# Side-chain swaps in a minibinder against an Aliivibrio lipoprotein

The target was a lipoprotein from Aliivibrio.

Target sequence: MNNLTSASFCILLSLTSLNVVASQQPKELTSYLNSVKSTSLQYGTLLQNYADHFSKKCRRNITVKELQSPVVNKLITATFSSQRYGHETVTMVNRITTNHFNCMQLDKPFKALQNDQQLRKQSPSYVKLINMMGDVELNGDSEIN

Starting binder sequence: MKKELSPEFKEKLAEIFESLGGNPEFVKRFKEALSGSGSLEDLAKKLISSSDKPFLPIYRAFFQVVISEFPEYFDDDELLKKIKIFFRLD

Predicted structure:
């Protein structure tokens, strides 16, 4: 039996196992995502895509509590609402939010929407919505956790 | 405290909700609540009183769009505060 072949085989299996863990979803998360999709397939699909992206980038699953957080809900609502502002706006918003995702700073994609100069030129009415959403949060009217 | 909902404004609210998607039963539920509402506060109360937690994200998206596109309906600070609390818009 060739020992070099055996060692190489074990290393490859270990790498494969790590990738499989990143793709598994807890039953509670899957159940929640399915319930949101039953109310709105489009909103639920955005939320599913966010959860999948989080798992891939952060090497852990997002919890239902985190998915329900104000920072995530604000971002998903902003992305979902973009469809009222035309196809080009949707395309730009998806690109910006994906490119600015950060595991340690979950508010970074929303801030990127606020600051993008091309988005402001292309869709000034959408940027007005984004700024209004930011102002509500920053006013500190959070009396409920 | 209360700003009345014209039939024309109700049509705009229904269009916004439909554009956000949803299965037909939830769209029907929304339209029934809307038709029986005289104000945005009445509508918000009906929606939150009948809601399960999975419905809340869609109502949240709806009100954030409405606040942005029709800010004149939210001149009453008390109304805006109630909607923020009901739907966790902060």
């Amino acid at each position: 039996m060739n020992n070099l072949t055996s060692a190489s085989f074990c290393i490859l299996l270990s790498l494969t196992s790590l990738n499989v863990v990143a793709s598994q979803q807890p039953k509670e998360l899957t159940s929640y995502l399915n319930s949101v999709k039953s109310t709105s397939l489009q909103y639920g699909t955005l939320l599913q895509n966010y959860a999948d992206h989080f798992s891939k980038k952060c090497r852990r699953n997002i919890t239902v509590k985190e998915l329900q957080s104000p920072v995530v809900n604000k971002l998903i609502t902003a992305t979902f609402s973009s469809q009222r502002y035309g196809h080009e706006t949707v395309t730009m918003v998806n690109r910006i939010t994906t490119n600015h995702f950060n595991c340690m700073q979950l508010d970074k994609p929303f801030k990127a929407l606020q600051n993008d100069q091309q988005l402001r030129k292309q869709s000034p009415s959408y940027v007005k919505l984004i700024n209004m959403m930011g102002d509500v949060e920053l006013n500190g009217d959070s009396e409920i956790n | 405290m209360k700003k009345e909902l014209s039939p024309e404004f109700k049509e705009k609210l229904a269009e916004i909700f439909e554009s956000l998607g949803g299965n037909p039963e939830f769209v029907k539920r929304f339209k029934e609540a809307l038709s029986g509402s005289g104000s945005l506060e009445d509508l918000a109360k009906k929606l939150i009183s009948s809601s399960d937690k999975p419905f809340l994200p869609i109502y949240r998206a709806f009100f954030q769009v409405v606040i942005s596109e029709f800010p004149e309906y939210f001149d009453d600070d008390e109304l805006l505060k109630k909607i923020k609390i009901f739907f966790r818009l902060d």

All structures and binding effects here were computed, not measured, and may be mistaken.

## Design 1: p.Leu20Gln, p.Val65Glu

In binder helix 1, Leu20 lay against target Phe80 and hydrogen-bonded through its backbone to target Ser40. Val65, in helix 4, grazed target Ser81, Arg84 and Leu129. The predicted verdict on the pair was reduced binding, so the start remained the running best. No reliable binding pose emerged. Either polar replacement may have been costly to bury.

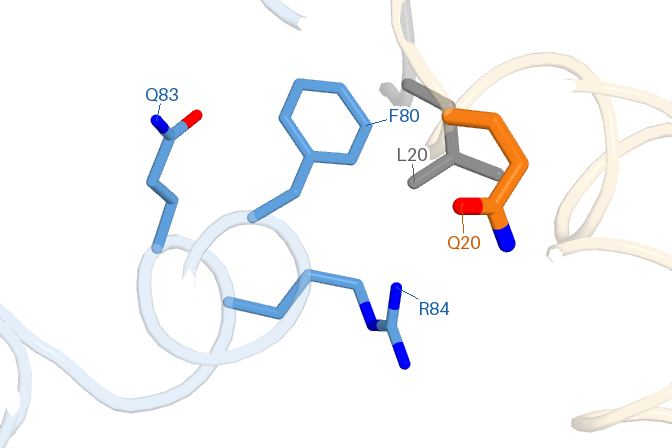
The p.Leu20Gln swap, with the old side chain in gray, the new in orange, and target Phe80, Gln83 and Arg84 in blue. Throughout, dashed lines are the polar contacts of just the one model drawn; the description keeps to bonds found in a majority of the models.

## Design 2: p.Ala61Ser

Ala61, in binder helix 4, rested against target Phe80. The variant, set against the running best, was a far stronger predicted binder, and the swap was kept. Ser61 nestled against target Tyr43 and Thr77 and hydrogen-bonded to both. Binder Gly21 and Asn23 gained contacts with target Lys37, Thr39 and Ser40, although binder Ser68 lost its packing with target Leu129. The small hydroxyl probably satisfied polar partners without crowding them.

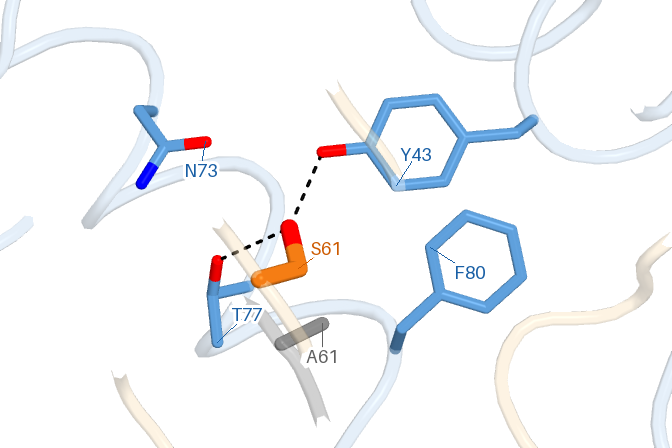
The p.Ala61Ser swap among target Tyr43, Asn73, Thr77 and Phe80.

## Design 3: p.Pro57Tyr

Near the start of binder helix 4, Pro57 touched target Val36 and Tyr43, with a backbone hydrogen bond to the latter. Predicted affinity after the swap stood far below that of the running best, so proline stayed. Tyr57 only brushed target Asn73. The binder shifted, and its Asn23 and Arg60 lost hydrogen bonds to the target backbone. The aromatic ring was probably too large for the space proline had filled.

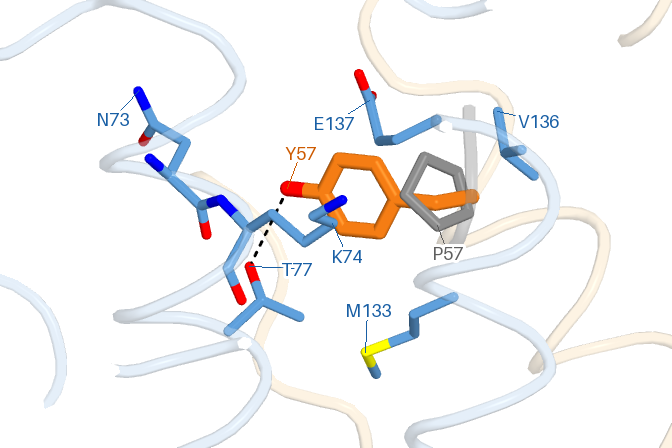
The p.Pro57Tyr swap, with the old binder laid onto the new pose, near target Asn73, Lys74 and Thr77.

## Design 4: p.Arg60Tyr, p.Val65Ile, p.Lys81Glu

Binder Arg60 hydrogen-bonded to the backbone of target Gln68 and leaned on target Asn73. Val65 sat loosely by target Thr77, Ser81, Arg84, Leu129 and Met133, while Lys81 had no lasting contact. The computed verdict was greatly reduced binding, and none was kept.

Tyr60 met target Asn73 and Leu138, bonding to the latter's backbone. Ile65 skimmed target Ser81 and Arg84, and Glu81 stayed clear. Binder Asn23 lost contacts with target Lys37, Thr39 and Leu41. Accommodating tyrosine may have unsettled that loop, but its effect was not isolated.

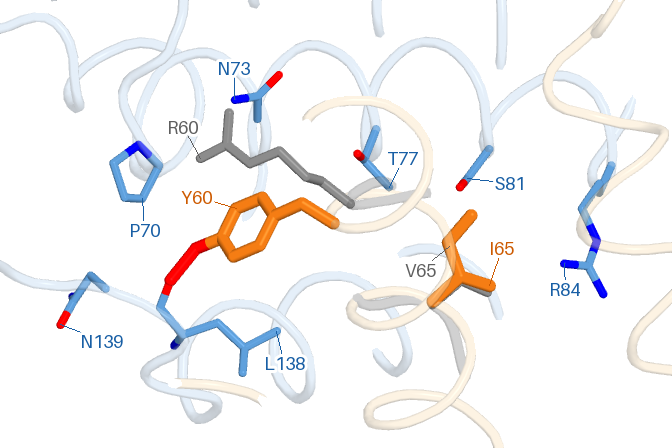
The p.Arg60Tyr and p.Val65Ile swaps with target Asn73, Ser81, Arg84 and Leu138.

## Design 5: p.Ile58Val, p.Ser61Asn, p.Val65Met, p.Leu89Ile

Binder Ile58 covered target Thr39, Ser40 and Tyr43, and Ser61 bonded to target Tyr43 and Thr77. Val65 made its loose contacts, and Leu89 grazed target Pro70. Set against the running best, the variant was a much weaker predicted binder and was dropped. It could not be placed reliably. Asparagine may have overfilled the serine site, although the other swaps could have contributed.

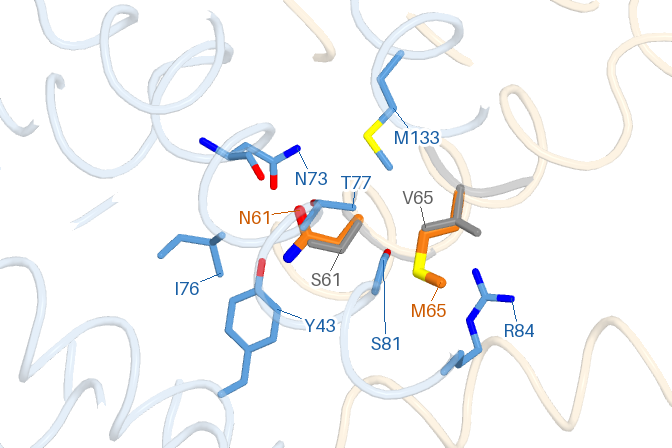
The p.Ser61Asn and p.Val65Met swaps, laid onto the earlier pose, with target Tyr43, Thr77 and Met133.

## Design 6: p.Lys2Ser, p.Pro54Gly, p.Gln64Asn

Binder loop residues Lys2 and Pro54 had no persistent partners, while Gln64, in helix 4, lay against target Lys74. Modelled affinity after the swaps stood above that of the running best, and all three were carried forward.

Asn64 hydrogen-bonded to target Asn73 and touched target Met133. The Gly54 backbone bonded to target Thr39, and Ser2 remained unengaged. A more flexible loop, a better-placed amide, or both could explain the gain.

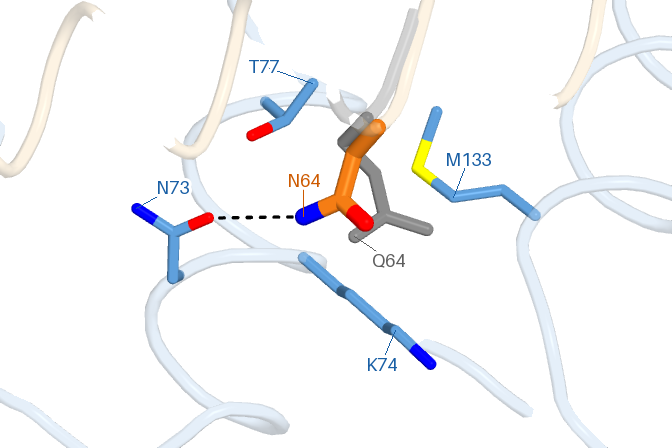
The p.Gln64Asn swap beside target Asn73, Lys74, Thr77 and Met133.

## Design 7: p.Arg60Glu, p.Val65Glu, p.Leu89Thr, p.Asp90Asn

Binder Arg60 engaged target Gln68 and Asn73, Val65 skimmed the patch around target Thr77, and Leu89 and Asp90 brushed target Pro70 and Lys74. The predicted verdict was sharply reduced binding, and the set was discarded. No dependable pose resulted. Glu60 could not donate arginine's hydrogen bond, and Glu65 may have put a charge in a partly nonpolar site.

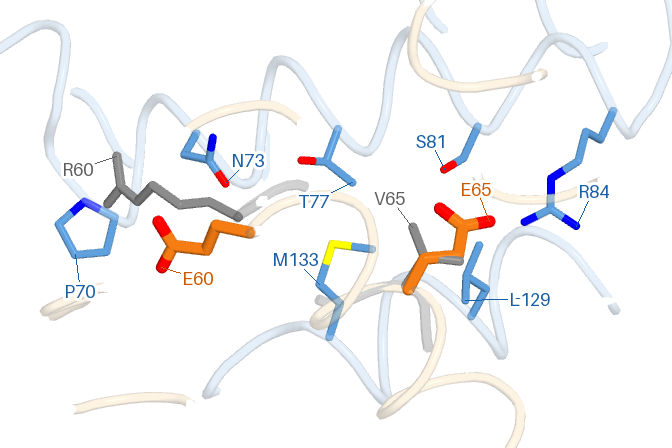
The p.Arg60Glu and p.Val65Glu swaps, laid onto the earlier pose, with target Asn73, Thr77 and Leu129.

## Design 8: p.Phe55Arg, p.Pro57Asp, p.Glu69Gly, p.Asp90Met

Binder Phe55 rested on target Thr39, and the Pro57 backbone bonded to target Tyr43 and Asn73. Glu69 formed a salt bridge with target Arg84, while Asp90 grazed target Pro70 and Lys74. The variant was a far weaker modelled binder than the running best and was set aside. Its placement was uncertain, perhaps because helix 4 lost packing at one end and charge pairing at the other.

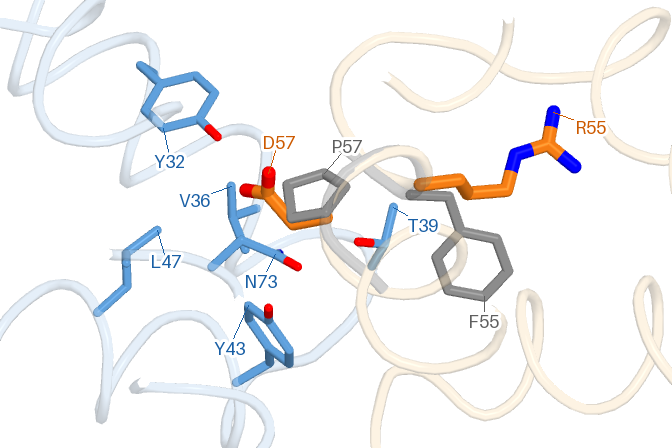
The p.Pro57Asp and p.Phe55Arg swaps, laid onto the earlier pose, with target Val36, Thr39 and Tyr43.

## Design 9: p.Ala14Leu, p.Lys53Asp

Ala14, in binder helix 1, had no regular target contact, and loop residue Lys53 brushed target Ser35. Expected affinity after the swaps stood above that of the running best, so both were kept.

Leu14 stayed off the interface, Asp53 lightly touched target Tyr32, Ser35 and Val36, and binder Pro57 regained packing with target Val36. The loop may have settled more favorably, but these small changes did not clearly explain the gain.

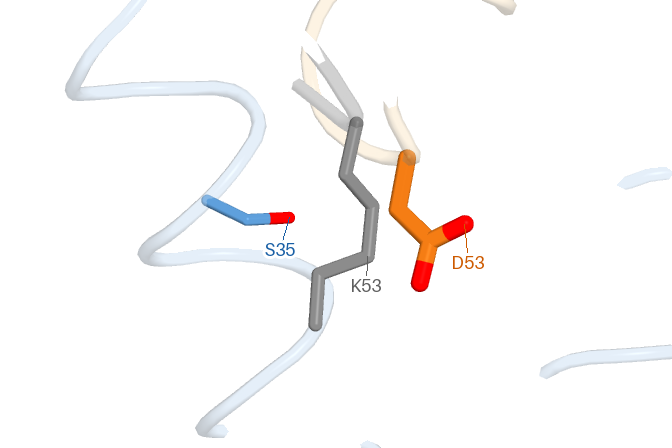
The p.Lys53Asp swap near target Ser35.

## Design 10: p.Val65Ala, p.Glu69Lys

Binder Val65 loosely faced the patch around target Thr77, and Glu69 paired with target Arg84. The computed verdict was greatly reduced binding, and neither swap was retained. No convincing pose appeared. Lysine probably turned attraction to the arginine into repulsion, while alanine may have left a gap.

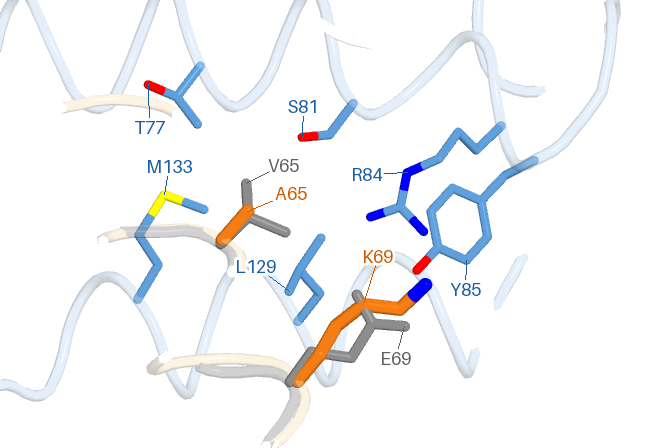
The p.Val65Ala and p.Glu69Lys swaps, laid onto the earlier pose, with target Thr77, Arg84 and Leu129.

## Design 11: p.Ile58Val, p.Arg60Gln

Binder Ile58 contacted target Thr39, Ser40 and Tyr43, while Arg60 reached target Gln68 and Asn73. Set against the running best, the variant was a roughly equivalent predicted binder and was not adopted.

Val58 kept its packing only with target Tyr43, and Gln60 hydrogen-bonded to target Asn73. Each apparently preserved enough of the old chemistry, although a gain and a loss could have cancelled.

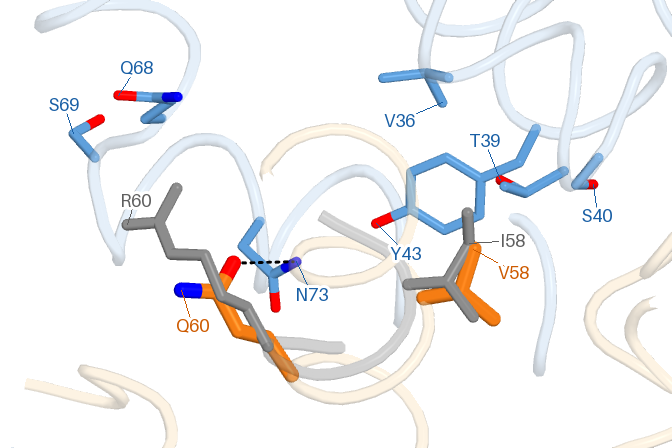
The p.Ile58Val and p.Arg60Gln swaps with target Thr39, Tyr43, Gln68 and Asn73.

## Design 12: p.Gly22Arg, p.Glu69Thr

Binder loop residue Gly22 grazed target Thr39 and Ser40, and Glu69 held the salt bridge to target Arg84. Predicted affinity after the swaps stood far below that of the running best, which was unchanged. The complex had no trustworthy arrangement. Loss of the negative charge was a likely cause, though arginine may also have crowded the loop.

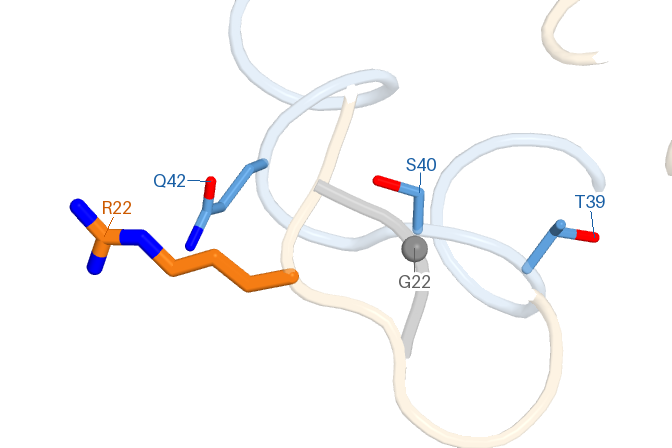
The p.Gly22Arg swap, laid onto the earlier pose, with target Thr39, Ser40 and Gln42.

## Design 13: p.Asp42Glu

Asp42, in binder helix 3, made no sustained target contact. The modelled verdict was essentially unchanged binding, and aspartate stayed. Binder Glu42 found no partner either. Keeping the same charge away from the interface presumably altered little.

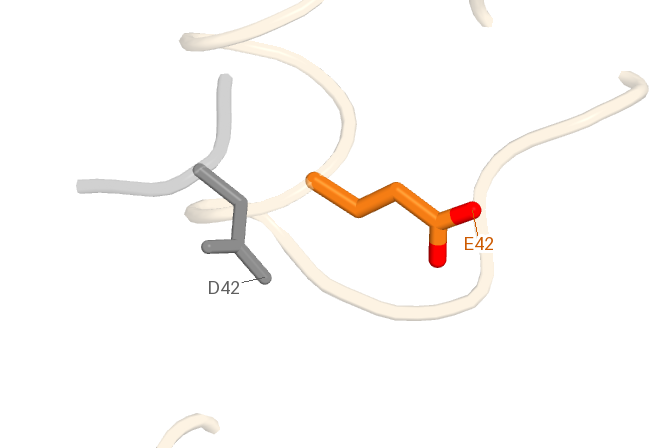
The p.Asp42Glu swap, with no target residue near enough to draw.

## Design 14: p.Leu20Phe, p.Gly22Tyr, p.Glu69Arg, p.Lys84Arg

Binder Leu20 lay against target Phe80, and Gly22 skimmed target Thr39 and Ser40. Glu69 paired with target Arg84, while the binder's own Lys84 brushed target Val136. The variant was a much weaker predicted binder than the running best and was dropped. No reliable pose was found. Arg69 probably repelled the target arginine, and the added rings may have clashed.

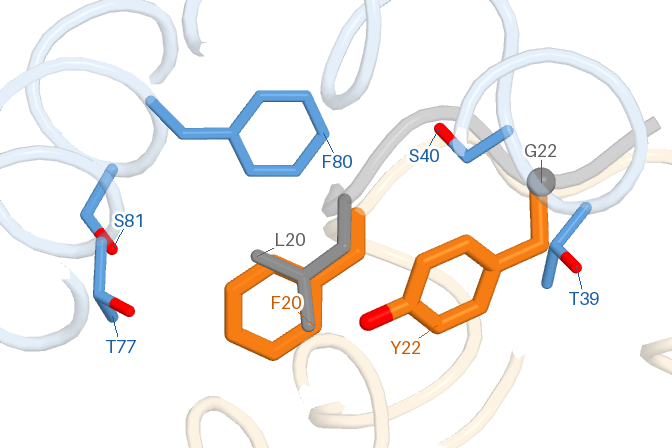
The p.Leu20Phe and p.Gly22Tyr swaps with target Thr39, Ser40 and Phe80.

## Design 15: p.Gly54Asp, p.Phe55Thr, p.Val65Tyr, p.Asp90Val

Binder Gly54 and Phe55 both engaged target Thr39. Val65 lightly met the patch around target Thr77, and Asp90 grazed target Pro70 and Val136. Computed affinity after the swaps stood far below that of the running best, and none was kept. Without a dependable pose, the cause was unclear. Lost glycine flexibility and the bulk of tyrosine were both plausible.

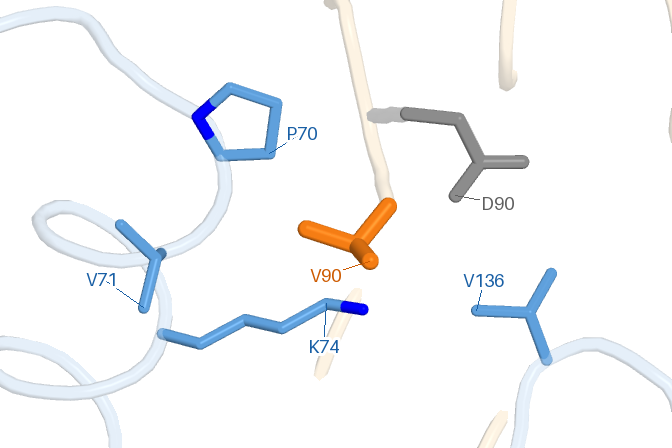
The p.Asp90Val swap, laid onto the earlier pose, with target Pro70, Lys74 and Val136.

## Design 16: p.Leu20Val, p.Ser61Phe

Binder Leu20 touched target Phe80, and Ser61 hydrogen-bonded to target Tyr43 and Thr77. The predicted verdict was severely reduced binding, leaving the running best in place. The binder could not be positioned with confidence. Phenylalanine lacked the hydroxyl and probably overfilled that site, while valine may have fallen short of target Phe80.

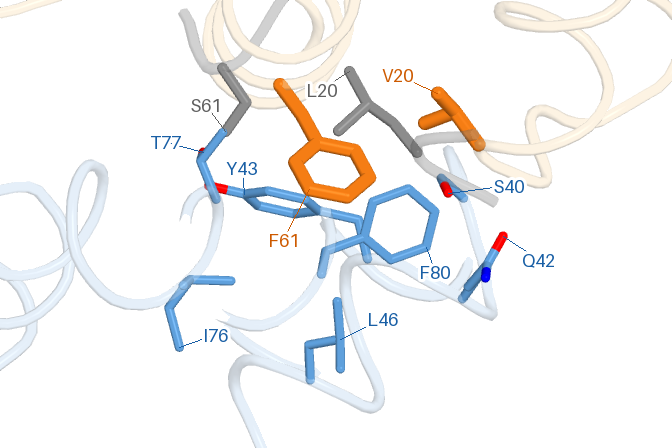
The p.Ser61Phe and p.Leu20Val swaps with target Tyr43, Thr77 and Phe80.

## Design 17: p.Phe55Gln, p.Val65Met, p.Asp77Lys, p.Arg88Gly

Binder Phe55 rested on target Thr39, Val65 only skimmed the patch around target Thr77, and Asp77 and Arg88 had no stable target partners. Set against the running best, the variant was a stronger predicted binder, and all four swaps were kept.

Gln55 maintained the contact with target Thr39, Met65 pressed against target Thr77, Gly88 grazed target Pro70, and Lys77 stayed clear. Binder Leu20 gained contacts with target Ser40 and Tyr43, and Ser68 with target Leu129, while binder Ser19 and Asn23 lost some. Flexible methionine may have filled space that valine left open. However, it had also appeared in the much weaker prediction for design 5, so the credit belonged to the set.

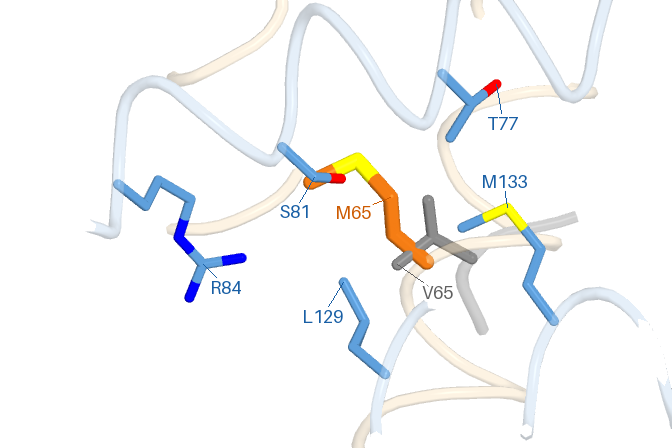
The p.Val65Met swap among target Thr77, Ser81, Arg84, Leu129 and Met133.

## The resulting binder

Design 17 was the overall best, combining its swaps with those of designs 2, 6 and 9. It was predicted to bind far better than the start, with a confidently modelled interface.

Final binder sequence: MSKELSPEFKEKLLEIFESLGGNPEFVKRFKEALSGSGSLEDLAKKLISSSDDGQLPIYRSFFNMVISEFPEYFDDKELLKKIKIFFGLD

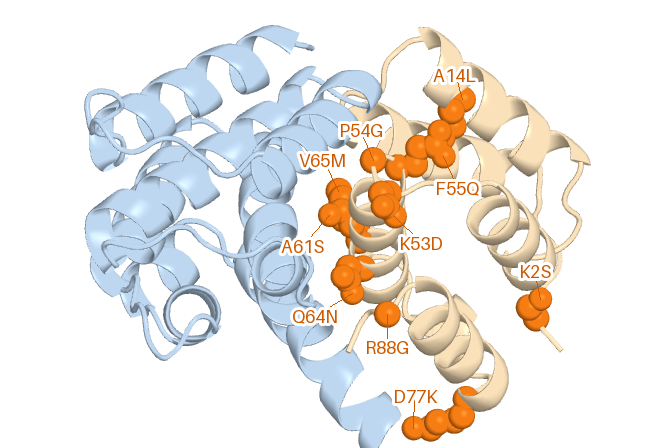
The whole final complex, with the target in pale blue, the binder in pale orange and side chains that differ from the start as orange spheres.

## What the predictions favored

Binder helix 4 carried most of the interface. The clearest preference was for a small hydrogen-bonding side chain at position 61, where serine finally reached target Tyr43, Asn73 and Thr77. Compact Pro57 and an aliphatic residue at 58 suited the surface around target Tyr43. Binder Leu20 added nonpolar packing against target Tyr43 and Phe80, and the following loop bonded to target Ser38, Thr39 and Ser40.

Evidence from combined swaps was less direct. It favored an acidic residue at binder position 69 opposite target Arg84, and a flexible hydrogen-bond donor, arginine or glutamine, at 60. Binder Asp53, Gly54, Asn64 and Met65 each arrived in a favorable set.

The predictions argued against tyrosine at binder position 57 and, with less certainty, against replacing Leu20, enlarging Gly22 or Ser61, putting glutamate at 65, or removing or reversing the charge of Glu69.